# Nanobody designs against spermidine N(1)-acetyltransferase

Bacterial spermidine N(1)-acetyltransferase, the target: MAYGWEGSKTRLVPLDKERHLDNALVWLNDPEVTEWVLIGDFPLTRLAEEKFFDRVMGGDEREVAFAIESLEGEHIGFSGIHRIDFRHGTAMTGTIIGSKDHWGKGLGTDAARTRAQYAFDVLGLRLLMSSVLDGNERSLRMQLAVGYVEIGRIPQRFWKRGAYRDEILTCLTREAFLRES

Starting nanobody, numbered sequentially like the target: QVQLQESGGGLVQAGGSLRLSCAASERIPSGYATGWFRQGPGKEREFAAAIVERTGSTYYADSVKGRFTISRDNDKNTVYLQMNSLKPDDTAVYYCAAGKPYHLLNGNTDNSKTYWGQGTQVTVSS

Co-folded model of the target and the binder:
């Protein structure tokens, strides 16, 4: 077995086109999966997703994305570290569980915690930032369970599903992460 | 090109210890991890341990956790693997490897600039 980043319920593995690309196309074009995320507002083409996979699969530390697999090996989602700034030790983060059968089981929380461990221990970051649209209670709850804290809101920043939505801003410091672990 | 040279392999009795060394011909990039893979008779090569160059964080396969310790000496561009409480199942060729942690720690080395040593034999007799 290849050694990866394993949590208590999930495993983070490098992107692999044969294992993960088709699911990305299905999930990121599914309005139910993308209900509260901006990536699904426009059709995602195979060409665009292949370019993203190629960029990340090179292993460059400026942008990192993992596939999330269950401990049984089923591909269930993605978790990423974006806009990585090594001068300031910061990055933006996000997690999506695309497999609906796996919703509500703590898998997103486990994956996000495992990704935070990678960001702090491998990338040497000190502060992770994230955001959720107001109304995305599952994602906010997941972030809080990992140890993120709400630091502010930008009123009506994004148009989504027929309304302007607040952006809830969150962050997680390395120190806070170690206390919650 | 970085070249990796392993040393310290040999024959040892079960319960014994060995220390492997991996000397790099030049400094390993900070965004890399350096570590050890092993291949036992008739088995596929598997991850054993690695150290992340930027942070010094260490990672171990479950089969060696608690018995093996990886460390580094940046002045000598050398990574060490201290292997204690050795078992016959630890018998393998041990390969030093350096590469991007995104791939190396998951055993996916085909698509990255992974550097490999030639390997050193460790044989643990019962």
């Amino acid at each position: 077995m290849a050694y990866g980043w394993e949590g208590s319920k999930t495993r983070l593995v490098p992107l692999d086109k044969e294992r993960h690309l088709d699911n990305a196309l299905v999930w990121l074009n599914d309005p139910e999966v993308t209900e509260w995320v901006l990536i699904g507002d426009f059709p995602l083409t195979r060409l665009a997703e292949e370019k993203f996979f190629d960029r990340v699969m090179g292993g460059d530390e400026r942008e990192v994305a993992f596939a999330i697999e269950s401990l049984e090996g089923e591909h269930i989602g993605f978790s990423g570290i974006h806009r990585i700034d090594f001068r300031h030790g910061t990055a933006m983060t996000g997690t999506i569980i695309g497999s609906k059968d796996h919703w509500g089981k703590g898998l997103g929380t486990d994956a996000a915690r495992t990704r935070a461990q990678y960001a702090f221990d491998v990338l040497g970051l000190r502060l992770l930032m994230s955001s959720v649209l107001d109304g995305n209670e599952r994602s906010l709850r997941m972030q809080l369970a990992v140890g993120y804290v709400e630091i502010g809101r930008i009123p009506q920043r994004f148009w989504k599903r027929g309304a302007y939505r607040d952006e809830i801003l969150t962050c997680l410091t390395r120190e806070a992460f170690l206390r919650e672990s | 090109q970085v070249q990796l040279q392993e040393s310290g392999g040999g024959l040892v009795q079960a319960g014994g210890s060995l220390r492997l060394s991996c000397a790099a011909s030049e400094r390993i990039p900070s965004g890399y991890a350096t570590g050890w893979f092993r291949q036992g008779p008739g088995k596929e090569r598997e991850f054993a341990a690695a150290i992340v160059e930027r942070t010094g964080s260490t990672y171990y396969a479950d089969s060696v956790k608690g018995r093996f310790t990886i460390s580094r000496d940046n002045d000598k561009n050398t990574v060490y693997l201290q292997m204690n409480s050795l078992k016959p199942d630890d018998t393998a060729v041990y390969y030093c490897a350096a590469g991007k942690p995104y791939h190396l720690l998951n055993g996916n080395t085909d698509n990255s600039k992974t550097y490999w040593g030639q390997g050193t034999q460790v044989t643990v007799s019962s």

All structures and binding outcomes here are computed predictions, not measurements.

## Y59H and L105D

The first design replaces Y with H at position 59 (CDR2) and L with D at position 105 (CDR3). Its predicted grip loosens greatly against the working design, initially the starting sequence. Both original residues lie against target W5, where polar substitutes may fit poorly. No reliable pose emerges, and the starting sequence stays.

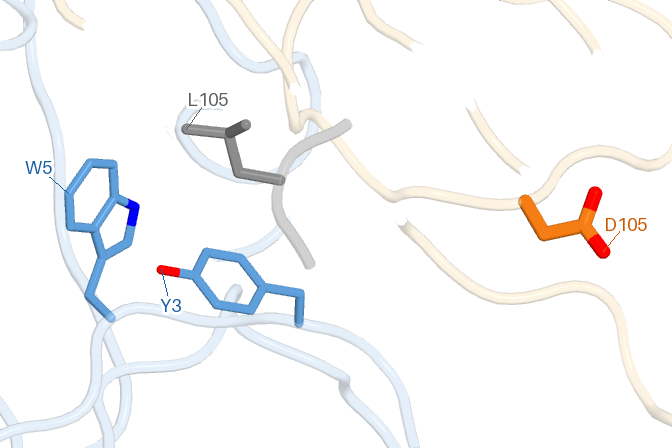
L105D overlaid on the earlier pose near target Y3 and W5, with the old side chain gray, the new orange and target residues blue. Only one of the repeated predictions is pictured each time, with dashes for its possible hydrogen bonds; only those that persist from model to model count as bonds in the text.

## G31F and Y102F

Replacing G with F at position 31 (CDR1) and Y with F at position 102 (CDR3) places predicted binding far below the working design. F102 lacks the hydroxyl that presumably bonds to the target's L15 and A65 backbone, while F31 adds bulk beside target E61. The pose is uncertain, and neither replacement is kept.

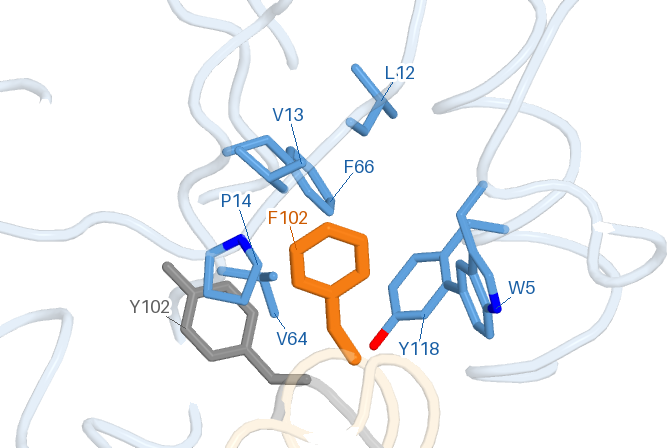
Y102F among target W5, P14, V64, F66 and Y118.

## P29S and Y102V

With P to S at position 29 (CDR1) and Y to V at position 102, the predicted result is a gain in binding. S29 hydrogen-bonds to target E61, whereas proline made no steady contact. V102 forfeits tyrosine's hydrogen bonds but still meets the target's hydrophobic P14, V64 and F66, and its backbone bonds to target Y118. The pose shifts, and binder R54 trades a salt bridge with target E61 for a bond to the target's F86 backbone. This pair becomes the working design.

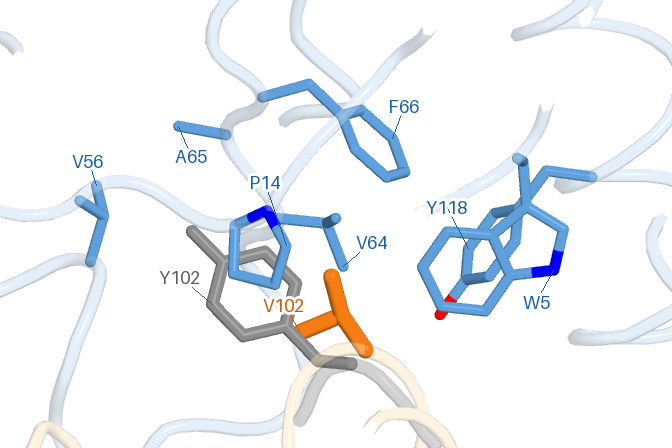
Y102V among target P14, V64, F66 and Y118.

## R54K and K100R

Swapped into the working design, R to K at position 54 (CDR2) and K to R at position 100 (CDR3) severely impair predicted binding. R54 bonds to the target backbone at F86, L123 and G124, and K100 at V56, G58, D60 and E63. Charge is preserved yet no dependable pose remains, suggesting that donor geometry matters at one or both sites. Both are discarded.

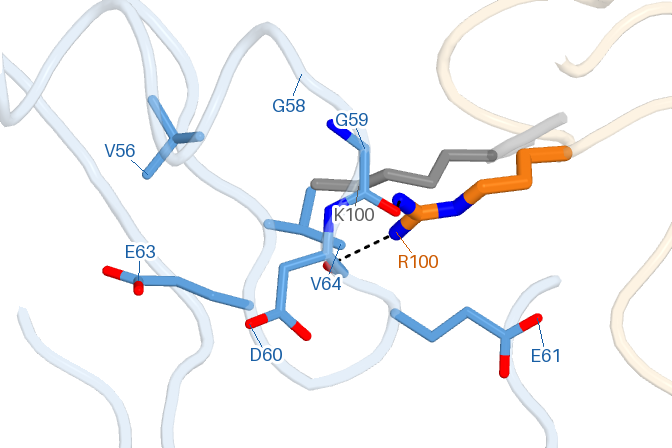
K100R beside target V56, G58, D60 and E63.

## N111V and S112Y

With N to V at position 111 and S to Y at position 112, both in CDR3, predicted binding is far weaker than the working design's. N111 rests against target M57, which S112 only grazes. These modest contacts do not explain why the pose becomes unreliable. The pair is dropped.

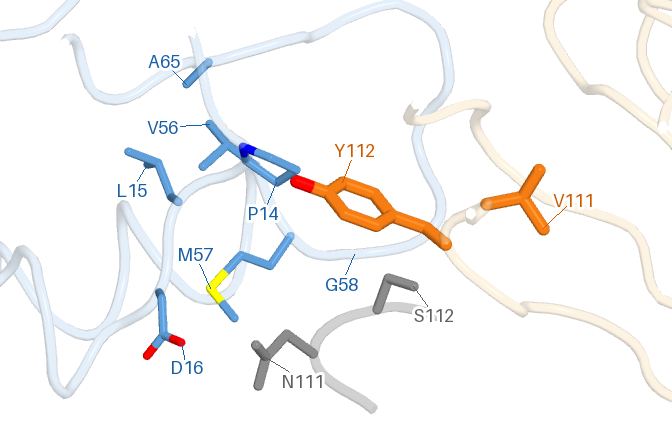
N111V and S112Y overlaid on the earlier pose near target V56, M57 and G58.

## Y59D and N106K

Replacing Y with D at position 59 and N with K at position 106 (CDR3) greatly loosens the predicted grip. Y59 skims target D121 and V122, so aspartate may meet a like charge. N106 lies against target W5 and P14, plausibly poor partners for lysine. No convincing pose results, and neither is retained.

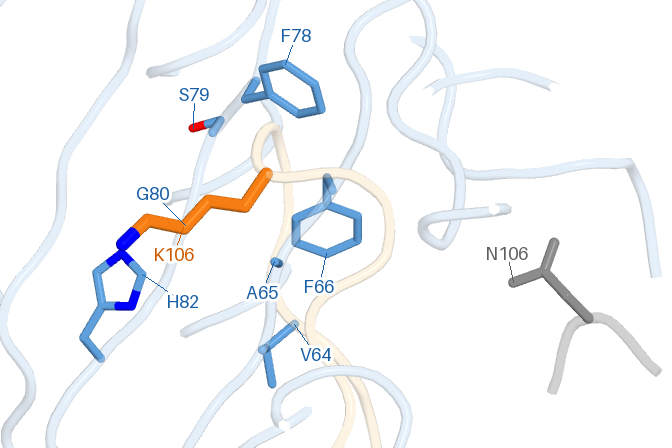
N106K overlaid on the earlier pose with target V64, A65 and F66.

## K100Y, L105F and K113L

Three CDR3 replacements, K to Y at position 100, L to F at position 105 and K to L at position 113, put predicted binding far below the working design. Two positive charges disappear beside the target's acidic G58–E61 loop, and a bulkier residue faces target W5. Either could account for the unsettled pose. All are rejected.

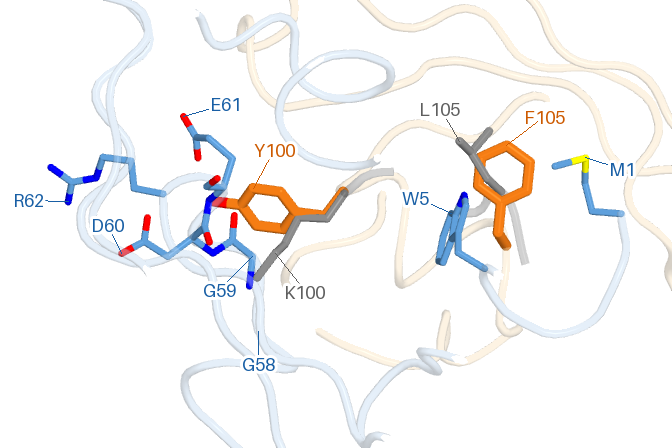
K100Y and L105F overlaid on the earlier pose near target W5, D60 and E61.

## R54Y and S57G

For R to Y at position 54 and S to G at position 57 (CDR2), the prediction is a large loss of binding, with no trustworthy pose. S57 only brushes target D121, so the likelier cause is that tyrosine cannot reproduce arginine's backbone bonds. The working design stands.

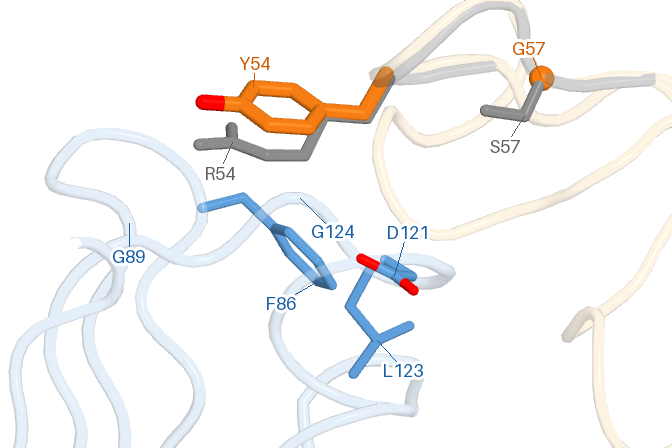
R54Y and S57G overlaid on the earlier pose near target F86, D121 and G124.

## Y32W and V102Y

Introducing Y to W at position 32 (CDR1) and V to Y at position 102 sharply impairs predicted binding. Y32 bonds to the target's G59 backbone, which tryptophan may not manage, and the larger Y102 may not suit the pose adopted with valine. The binder's placement is uncertain, and both are set aside.

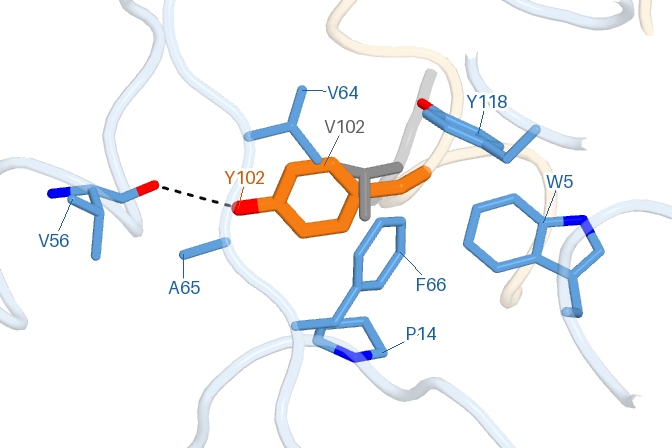
V102Y among target W5, P14, V64 and F66.

## R54W and K113S

With R to W at position 54 and K to S at position 113, predicted binding is much weaker than the working design's. Tryptophan offers fewer donors for the target backbone around G124, and serine may not reach target G58 and G59 as lysine does. No pose is well supported, and neither replacement advances.

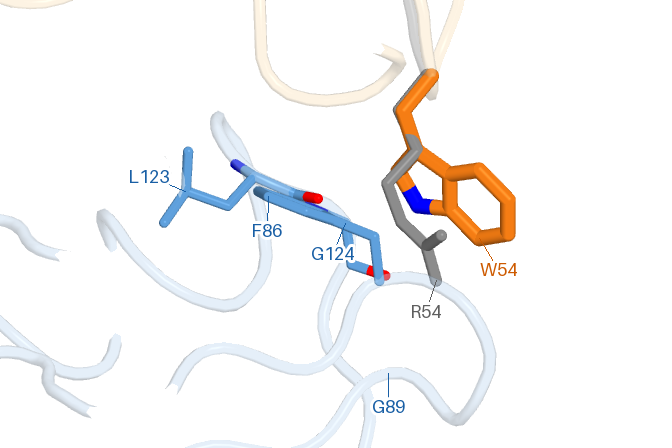
R54W overlaid on the earlier pose near target F86, L123 and G124.

## S57L and Y59R

Replacing S with L at position 57 and Y with R at position 59 tightens the predicted grip. Both old residues only graze the target near D121. L57 now makes nonpolar contact with target V122, while R59 lightly meets target Y3. Binder T55 also gains contacts with target V122 and L123, so closer CDR2 seating may explain the gain. Both are carried forward.

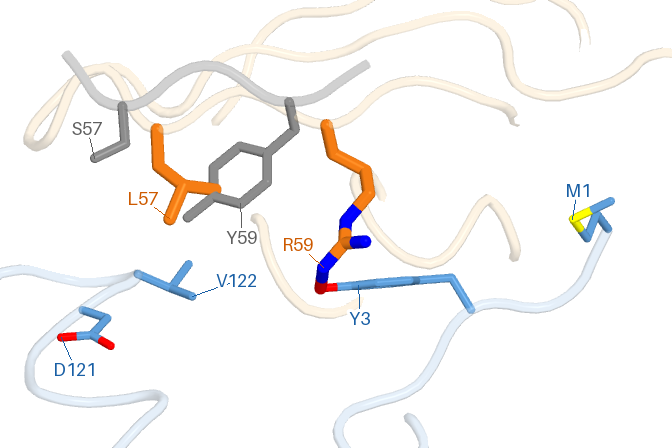
S57L and Y59R near target Y3, D121 and V122.

## S29K, K100N and K113Y

The replacements S to K at position 29, K to N at position 100 and K to Y at position 113 place predicted binding far below the working design. K29 touches target E61 without serine's hydrogen bond, and the short, neutral N100 loses lysine's backbone bonds to the target loop. Y113 reaches target M57 and G58, apparently without compensating. None is kept.

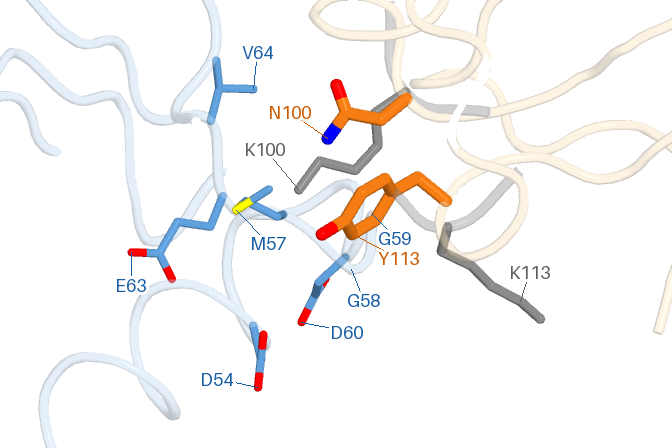
K100N and K113Y beside target M57, G58, D60 and E63.

## G31L, R54Y and K113F

Combining G to L at position 31, R to Y at position 54 and K to F at position 113 gives a large predicted loss, without a credible pose. R54's hydrogen-bonding group is again removed, L31 may crowd target E61 and F86, and F113 removes a charge beside target G59. The working design is unchanged.

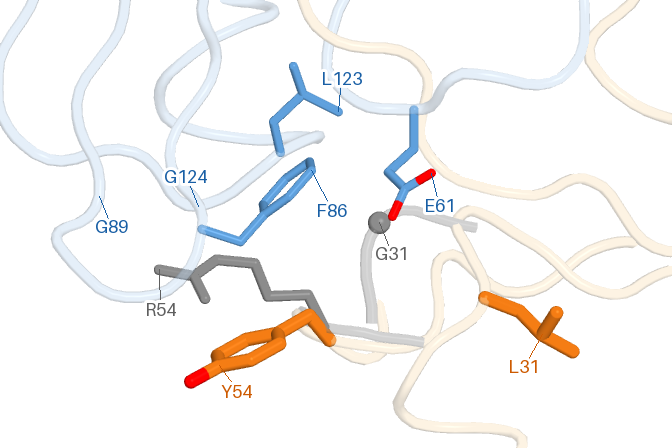
G31L and R54Y overlaid on the earlier pose near target E61, F86 and G124.

## G31S, L57S and N108L

Together, G to S at position 31, L to S at position 57 and N to L at position 108 (CDR3) boost predicted binding. S31 hydrogen-bonds to target E61 and contacts target F86, both barely reached by glycine. L108 exchanges a faint contact with target D16 for nonpolar packing against target P14, and binder R59 gains a bond to the target's G4 backbone. These gains seem to outweigh S57's reduced contact with target V122. All three enter the working design.

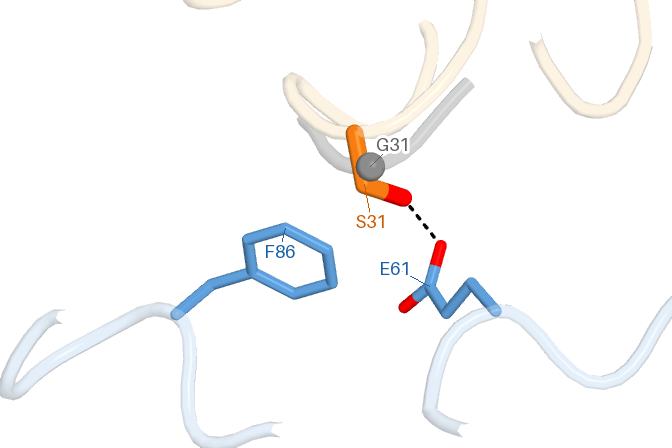
G31S beside target E61 and F86.

## R59Y and V102Y

With R to Y at position 59 and V to Y at position 102, the variant is predicted to bind far more weakly than the working design. Y59 trades arginine's contacts with target G4 and W5 for target V122. Y102 regains its bonds to target L15 and A65, but the pose shifts and CDR1 loses contacts with target E61 and F86, a plausible cost. Both are discarded.

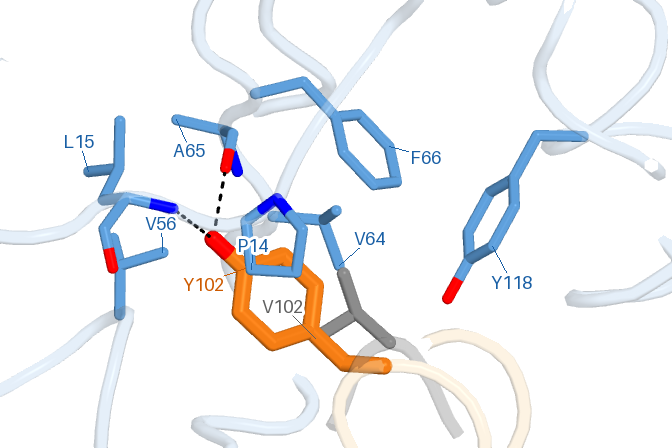
V102Y among target P14, L15, A65 and F66.

## What the predictions favor

The best design carries P29S, G31S, Y59R, Y102V and N108L. It has a confidently modelled interface and far better predicted binding than the start.

Final sequence: QVQLQESGGGLVQAGGSLRLSCAASERISSSYATGWFRQGPGKEREFAAAIVERTGSTRYADSVKGRFTISRDNDKNTVYLQMNSLKPDDTAVYYCAAGKPVHLLNGLTDNSKTYWGQGTQVTVSS

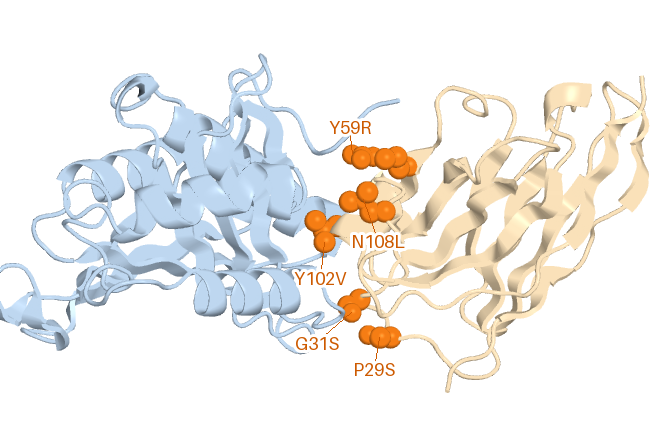
The final complex, with the target pale blue, the binder pale orange and side chains differing from the start as orange spheres.

Every design changes several residues, so individual preferences remain inferences. The predictions favor arginine at binder position 54 and lysine at 100, each bonding to the target backbone, and small hydrogen-bond donors at 29 and 31 facing target E61. The target's W5, P14, V64 and F66 surface suits aliphatic residues at binder positions 102, 105 and 108, alongside N106 and R59, which bond to target G4. Binder V52 and T55 cover target V122.

The predictions disfavor replacing binder R54 or K100, even with the same charge, and removing K113. Bulky residues at 31, aromatics at 102 in the final pose, and charges at 105 or 106 also appear best avoided.